# Substitutions in a nanobody against a bacterial RNA methyltransferase

Target, a bacterial RNA methyltransferase: MAYNEFLTDRVSQFFLEKNVSFKIEKMMGGLCFMVDGKMCVGIVRDEIMARIDPDIYTASLLKPGCKEMNFTGRPIKGFVFLTDEATDLDVHLHYWLQLALDFNPKAKASKKRKKR

Starting nanobody, numbered sequentially along the chain: EVQLLESGGGEVQPGGSLRLSCAASGFTFSDYIMSWYRQAPGKQREWVSTIFLFFIAMYAESVKGRFTISRDNAKNTLYLQMSSLRAEDTAVYYCATSTDYYTYPRNPDSIKYWGQGTLVTVKP

Computed backbone of the complex, before any changes:
């Protein structure tokens, strides 16, 4: 249970290239990239969790390497997992990262930001 | 307490080389993205280079191909190898990192921890 080191650096590089302020938070099971205090993307093992616009969610699931994120036994609209098929080339990775960045200003901050 | 201490600055001739070091303490060095910045007389502090957690490096266009950033996580030390130095490289060079986690924008206003700087002078 770890996170892919090169993928972490590739995401960080993209944010720097876009002049985006971000924080990386270590969580059990992975990393979270926080932008404006909101989860933008996460890394779990070799996959990216991405928060994208719910309006493009269904169409996005048809693209290679994009699948439902089902933490609660139910899919959460707008949240996807991205496999290496979606992230192997920079052009593919950057497409998904840009979608997450585009949605981030509309995303609602979670006040369950726990604690401690 | 976070401390960053640069060394290795000095005077060099155009075309010369210098290696800067930054000794870090007070935090888990390997968990942080590290950067070099510089400030020339009369100019704003500007980003020079960044090395990520797993050694991907980025460079400002003005130094690409001449400077190499590296890190030694076992020694808690950040390096900047400078080659083919030019007069416009004259500046105080700063080691920098961000706050609680590994956040670092290229905007210096978001950097929370700076070293005191080391002066590099490239003689005309």
């Amino acid at each position: 249970m770890a996170y892919n080191e090169f993928l972490t650096d590739r995401v960080s590089q993209f944010f720097l290239e876009k002049n985006v302020s971000f924080k990386i938070e270590k969580m059990m099971g992975g990393l979270c990239f926080m932008v404006d205090g909101k989860m933008c993307v996460g890394i779990v093992r070799d996959e990216i969790m991405a928060r994208i616009d719910p309006d493009i969610y269904t169409a996005s699931l048809l693209k290679p390497g994009c699948k439902e994120m089902n933490f609660t036994g139910r899919p959460i609209k707008g949240f996807v997992f991205l496999t290496d098929e979606a992230t192997d080339l920079d052009v593919h990775l950057h497409y998904w990262l840009q979608l997450a960045l585009d949605f981030n200003p509309k995303a609602k901050a979670s006040k369950k930001r726990k604690k401690r | 307490e976070v401390q960053l201490l640069e060394s290795g600055g000095g005077e060099v001739q155009p075309g010369g080389s210098l290696r800067l070091s930054c000794a870090a303490s007070g935090f888990t060095f390997s968990d942080y993205i590290m950067s070099w910045y510089r400030q020339a007389p009369g100019k704003q502090r500007e980003w020079v280079s960044t090395i990520f957690l797993f050694f991907i490096a980025m460079y400002a266009e003005s130094v690409k191909g001449r400077f190499t950033i590296s890190r030694d996580n076992a020694k808690n030390t950040l390096y900047l190898q400078m080659s083919s130095l030019r007069a416009e490289d004259t500046a105080v060079y700063y080691c920098a990192t961000s706050t609680d986690y590994y956040t670092y924008p290229r905007n210096p206003d978001s950097i929370k921890y700076w070293g005191q700087g080391t002066l590099v002078t490239v003689k005309p």

All structures and binding effects here are computed predictions, and experiments might show otherwise.

## Trial 1

Carrying leucine in place of Phe52 in the binder's CDR2, the predicted complex appeared far more stable than the starting one. Phenylalanine had lain against Asp9, Ser12, Gln13 and Leu16 on a target helix, and leucine kept all but Leu16. Since it did better while touching less, the smaller aliphatic side chain probably fitted the helix more comfortably. This variant became the parent, the design on which further substitutions were made.

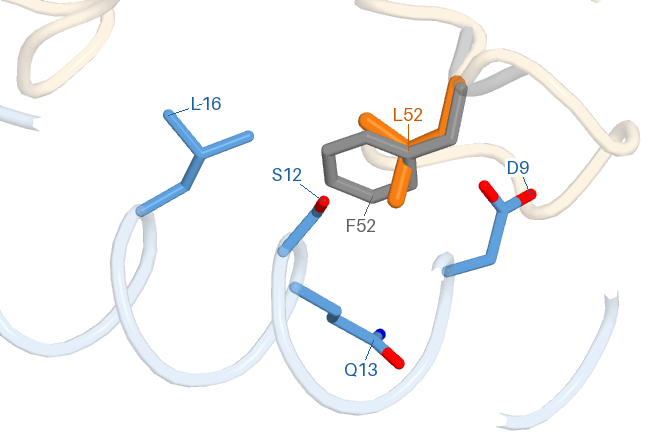
Leucine (orange) in place of Phe52 (gray), with target Asp9, Ser12, Gln13 and Leu16 in blue. Here and below, any dashes link polar atoms that lie close in one sampled model; the discussion ignores those that don't recur across predictions.

## Trial 2

When the binder took on phenylalanine in place of Leu52 and serine in place of Tyr104, its predicted engagement with the target was impaired. Phe52 again reached target Leu16, while Ser104 in CDR3 kept the contact with target Asn19 and added a hydrogen bond to it. Given the first trial, the returning ring was the likelier culprit. Neither substitution was kept.

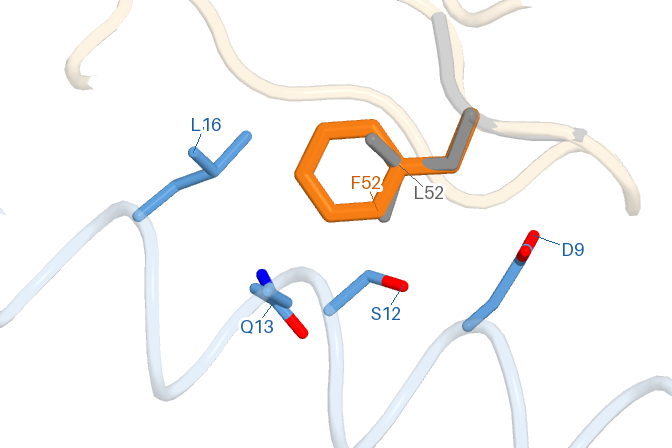
Phenylalanine in place of Leu52, beside target Asp9, Ser12, Gln13 and Leu16.

## Trial 3

Given methionine in place of Phe54, the binder was predicted to bind worse than the parent. This CDR2 ring had rested against target Tyr3, Glu5, Thr8 and Asp9. Methionine kept the backbone hydrogen bond to Asp9 and picked up target Phe6, but lost Tyr3 and Thr8. A flexible chain presumably covered this patch less well than a flat ring, and Phe54 stayed.

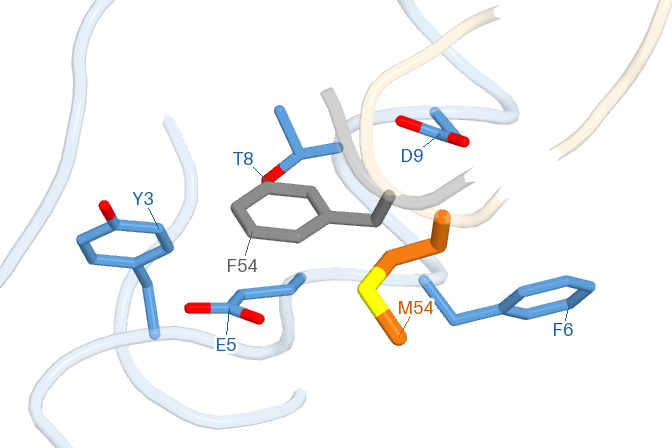
Methionine in place of Phe54, with target Tyr3, Glu5, Phe6, Thr8 and Asp9.

## Trial 4

Once tyrosine was introduced in place of Leu52 and lysine in place of Phe54, the modelled interaction weakened sharply. The binder could not be placed reliably, so there were no new contacts to interpret. Crowding at 52 and loss of the ring at 54 were both plausible causes, and the pair was discarded.

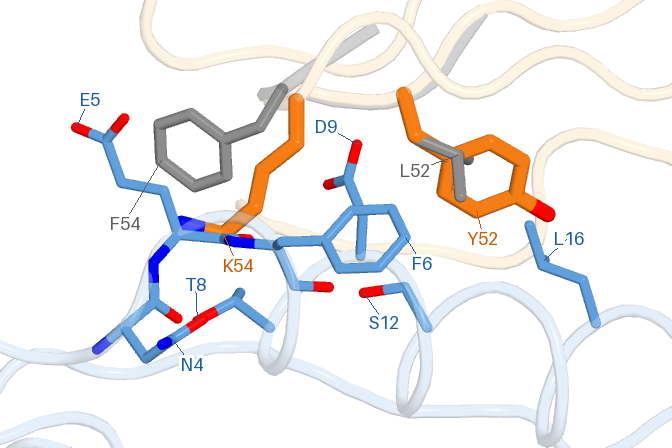
Lysine in place of Phe54 and tyrosine in place of Leu52, laid onto the parent's pose near target Glu5, Thr8, Asp9 and Ser12.

## Trial 5

With arginine alone in place of Phe54, the computed complex appeared far less stable than the parent's, and no trustworthy binding geometry emerged. Target Glu5 and Asp9 might seem to invite a positive charge, but the ring's fit against them and against Tyr3 and Thr8 apparently mattered more. The parent was retained.

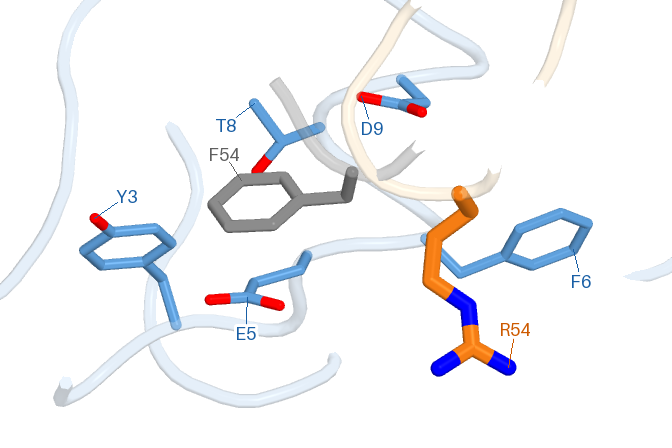
Arginine in place of Phe54, with target Tyr3, Glu5, Phe6, Thr8 and Asp9.

## Trial 6

When the binder took on arginine in place of Phe54 and leucine in place of Tyr104, its predicted engagement was severely impaired. Here Arg54 formed a salt bridge with target Glu5 and kept the backbone hydrogen bond to Asp9, but gave up the packing against Tyr3, Thr8 and Asp9. Leu104 touched target Asn19 as tyrosine had. Taken with the previous trial, this suggested that an ion pair could not replace the ring. Both substitutions were dropped.

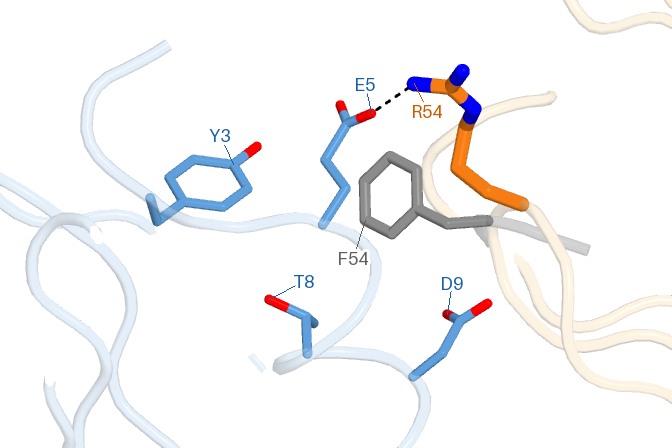
Arginine in place of Phe54, beside target Tyr3, Glu5, Thr8 and Asp9.

## Trial 7

Given serine in place of Leu52, the binder was predicted to bind far worse, and its position on the target became uncertain. Serine probably offered too little nonpolar surface to replace leucine against target Asp9, Ser12 and Gln13, so smallness alone did not seem to be what this site required. Leu52 stayed.

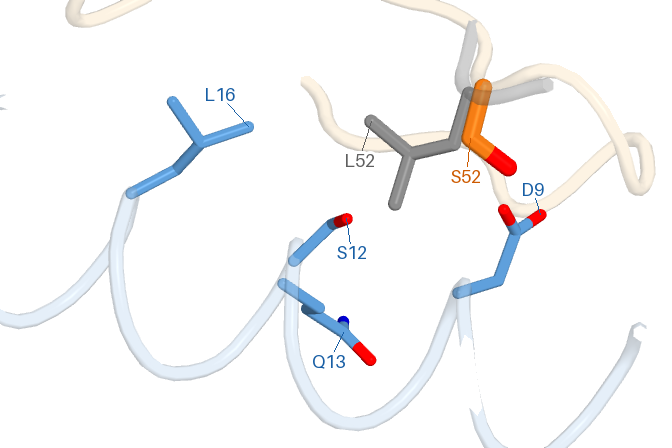
Serine in place of Leu52, laid onto the parent's pose with target Asp9, Ser12, Gln13 and Leu16.

## Trial 8

Once arginine was introduced in place of Leu52, the modelled interaction weakened greatly, leaving no dependable structure of the complex. Although target Asp9 lay next to this position in the parent, a long, charged side chain was probably hard to accommodate so close to the helix. The parent was unchanged.

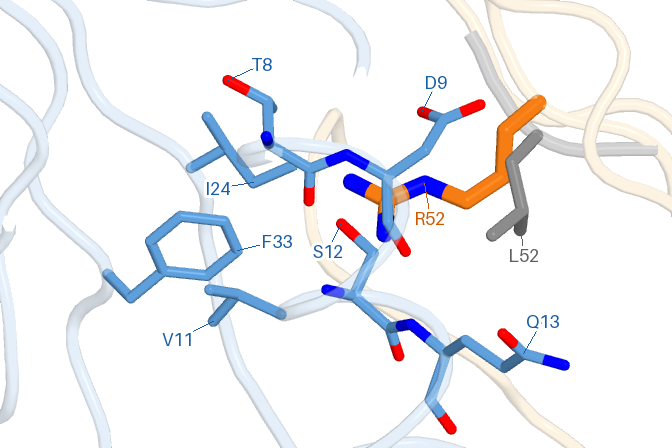
Arginine in place of Leu52, laid onto the parent's pose among target Thr8, Asp9, Val11, Ser12, Gln13, Ile24 and Phe33.

## Trial 9

Carrying arginine in place of Ile56 in CDR2, the predicted complex appeared more stable than the parent's. Isoleucine had leaned on target Phe6, Asp9 and Arg10. Arginine kept the packing and backbone hydrogen bond with Asp9, then reached target Gln13 and hydrogen-bonded to it. Elsewhere, binder Tyr101 met target Phe22 and binder Tyr104 met target Leu16. These gains seemingly outweighed the repulsion expected from nearby target Arg10, and Arg56 was carried forward.

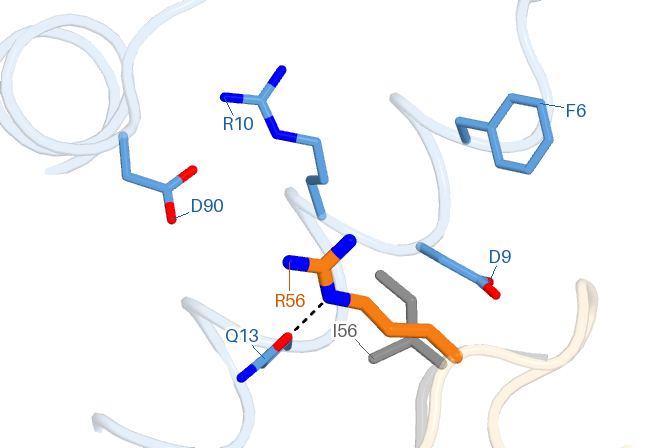
Arginine in place of Ile56, with target Phe6, Asp9, Arg10, Gln13 and Asp90.

## Trial 10

When the binder took on asparagine in place of Tyr104, its predicted engagement was enhanced. Like tyrosine, asparagine touched target Leu16 and Asn19, where the helix gives way to a loop, but it also hydrogen-bonded to Asn19. A compact amide, able to donate and accept hydrogen bonds, probably suited this polar edge better than a large ring. Asn104 joined the parent.

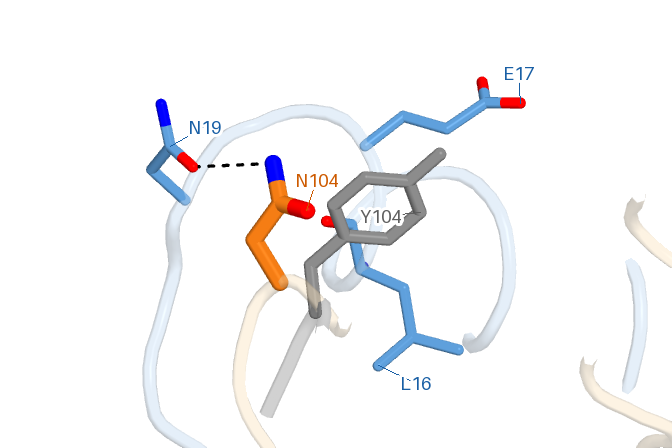
Asparagine in place of Tyr104, with target Leu16, Glu17 and Asn19.

## Trial 11

Given isoleucine in place of Thr103 in CDR3, the binder was predicted to bind worse. Both side chains rested against target Ser21, so the contacts did not explain the difference. Threonine's hydroxyl may simply have been better suited to a polar neighbour, and Thr103 was retained.

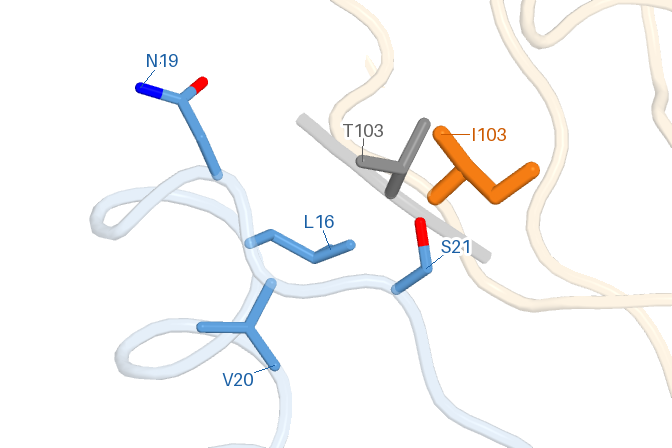
Isoleucine in place of Thr103, with target Leu16, Asn19, Val20 and Ser21.

## Trial 12

Once threonine was introduced in place of Asp100 and glutamate in place of Tyr101, the modelled interaction strengthened. In CDR3, residue 100 only grazed the target before and after. Tyr101 had touched target Ser21 and Lys23, whereas Glu101 lay against Lys23 alone, a plausible charge match although no salt bridge was seen.

Elsewhere, binder Arg56 gained contact with target Arg10, and binder Tyr102 with target Ile24. Binder Met58 lost its packing against target Leu16, as did binder Asn104 against target Asn19. Neither substitution could be credited separately, and both passed into the parent.

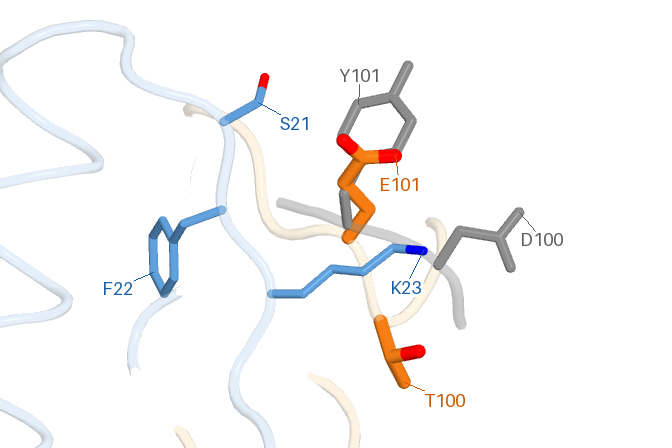
Glutamate in place of Tyr101 and threonine in place of Asp100, with target Ser21, Phe22 and Lys23.

## Trial 13

Carrying leucine in place of Met58 in CDR2, the computed complex appeared less stable than the parent's. Either residue touched target Gln13, but binder Arg56 drew away from target Arg10. Binder Asn104 also lost its packing against target Leu16 and a hydrogen bond to that residue's backbone, settling against Asn19 instead. The branched side chain may have shifted how the binder sat on the helix. Met58 stayed.

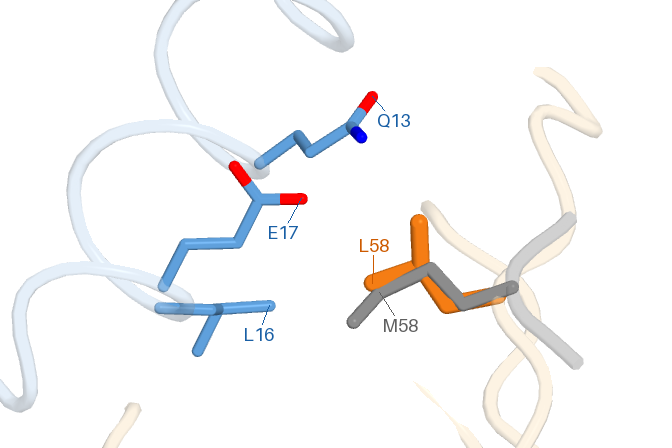
Leucine in place of Met58, with target Gln13, Leu16 and Glu17.

## Trial 14

When the binder took on lysine in place of Tyr102, its predicted engagement was severely impaired. This CDR3 tyrosine had lain against Phe22 and Ile24 on the target strand, with a main-chain hydrogen bond to Phe22. Lysine lost all of this and merely brushed target Ser21, while binder Asn104 let go of target Leu16. New contacts, including a salt bridge from binder Asp31 to target Lys26, did not compensate. The ring probably anchored CDR3 to the strand, and it was retained.

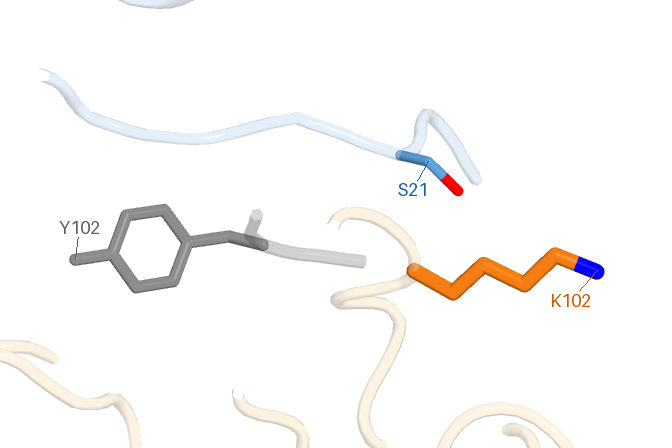
Lysine in place of Tyr102 near target Ser21, with the parent laid onto the new pose.

## Trial 15

Given asparagine in place of Leu52, the binder was predicted to bind far worse and could not be positioned with confidence. Asparagine is close to leucine in size, which suggested that nonpolar character mattered as well as bulk in the contact with target Asp9 and Gln13. The parent stood.

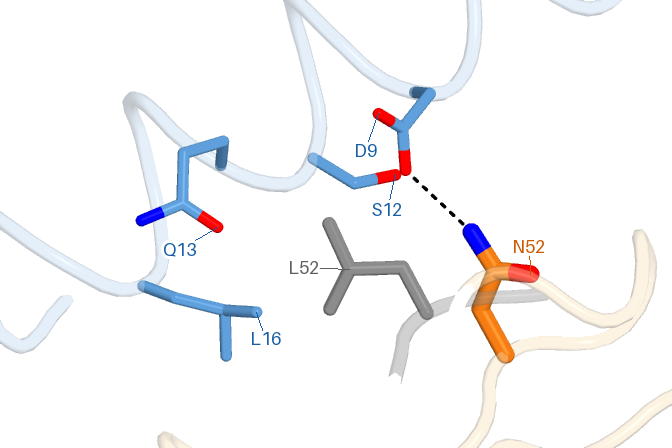
Asparagine in place of Leu52, with target Asp9, Ser12, Gln13 and Leu16.

## Trial 16

Once tyrosine was introduced in place of Leu53 and methionine in place of Pro105, the modelled interaction weakened sharply. In CDR2, Tyr53 kept the backbone hydrogen bond to target Asp9 and reached target Ile24. In CDR3, Met105 only skimmed target Leu16, where proline had sat closely. Binder Asn104 also lost Leu16, and binder Glu101 lost target Lys23. Removing proline may have loosened the loop, or the new ring may have displaced it. Neither substitution was kept.

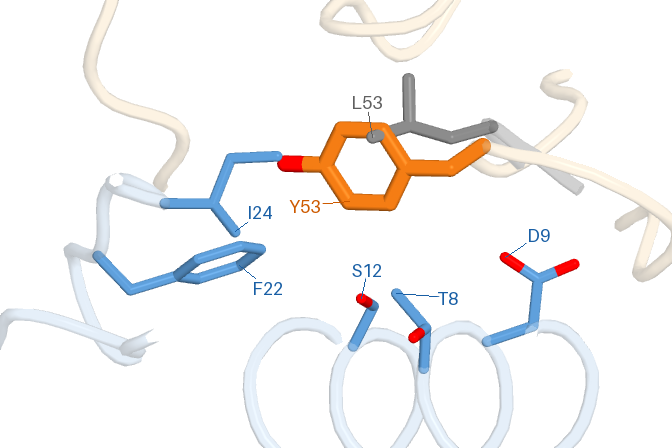
Tyrosine in place of Leu53, with target Thr8, Asp9, Ser12, Phe22 and Ile24.

## Trial 17

Carrying tyrosine in place of Leu52 and glycine in place of Asn104, the predicted complex appeared far less stable than the parent's and had no reliable geometry. Tyrosine returned an aromatic ring to position 52, and glycine removed the side chain that had engaged target Leu16 and Asn19. Either could have contributed, and both were dropped.

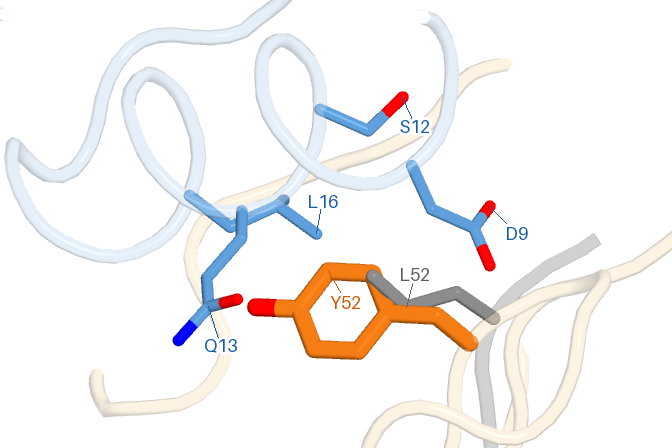
Tyrosine in place of Leu52, with target Asp9, Ser12, Gln13 and Leu16.

## Trial 18

When the binder took on lysine in place of Leu52 and valine in place of Tyr102, its predicted engagement was severely impaired, and its placement was too uncertain to interpret. A charge against the target helix and loss of the ring over target Phe22 and Ile24 were both likely liabilities, though their effects could not be separated. The parent was kept.

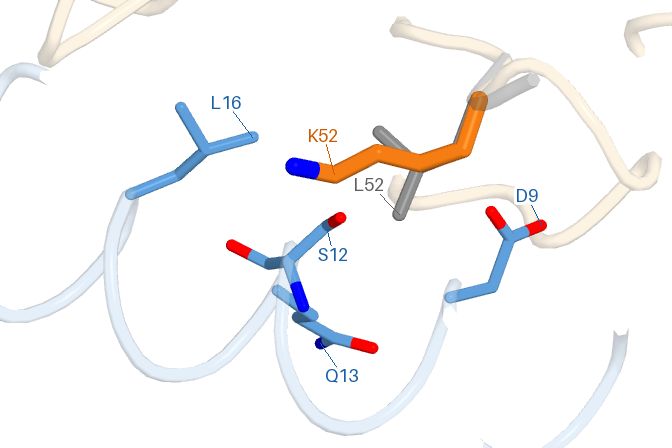
Lysine in place of Leu52, laid onto the parent's pose with target Asp9, Ser12, Gln13 and Leu16.

## The final design and what the target wants

The best design overall came from trial 12. It carried Leu52, Arg56, Thr100, Glu101 and Asn104, and was predicted to bind far better than the start, with a confidently modelled interface.

Final sequence: EVQLLESGGGEVQPGGSLRLSCAASGFTFSDYIMSWYRQAPGKQREWVSTILLFFRAMYAESVKGRFTISRDNAKNTLYLQMSSLRAEDTAVYYCATSTTEYTNPRNPDSIKYWGQGTLVTVKP

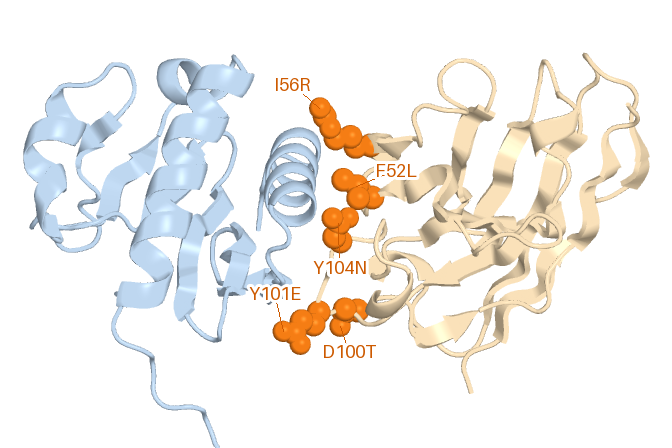
The whole final complex, with the target pale blue, the binder pale orange and side chains that differ from the start as orange spheres.

The predictions favor a binder whose CDR2 holds the target helix, with the backbone of residues 53 to 56 hydrogen-bonded to target Asp9. Around that anchor they favor a medium-sized aliphatic leucine at 52, an aromatic phenylalanine at 54, and arginine at 56 and methionine at 58 reaching target Gln13.

In CDR3 they favor tyrosine at 102 against target Phe22 and Ile24, threonine over isoleucine at 103, and a small hydrogen-bonding amide at 104 beside target Leu16 and Asn19. Thr100 and Glu101 are supported only as a pair, as is keeping Leu53 and Pro105. Binder Arg106 adds a modelled salt bridge to target Glu17, though it was never varied.

The predictions argue against aromatic, small polar or positively charged residues at 52, and against giving up the rings at 54 and 102, even where an acidic target neighbour seems to invite a positive charge.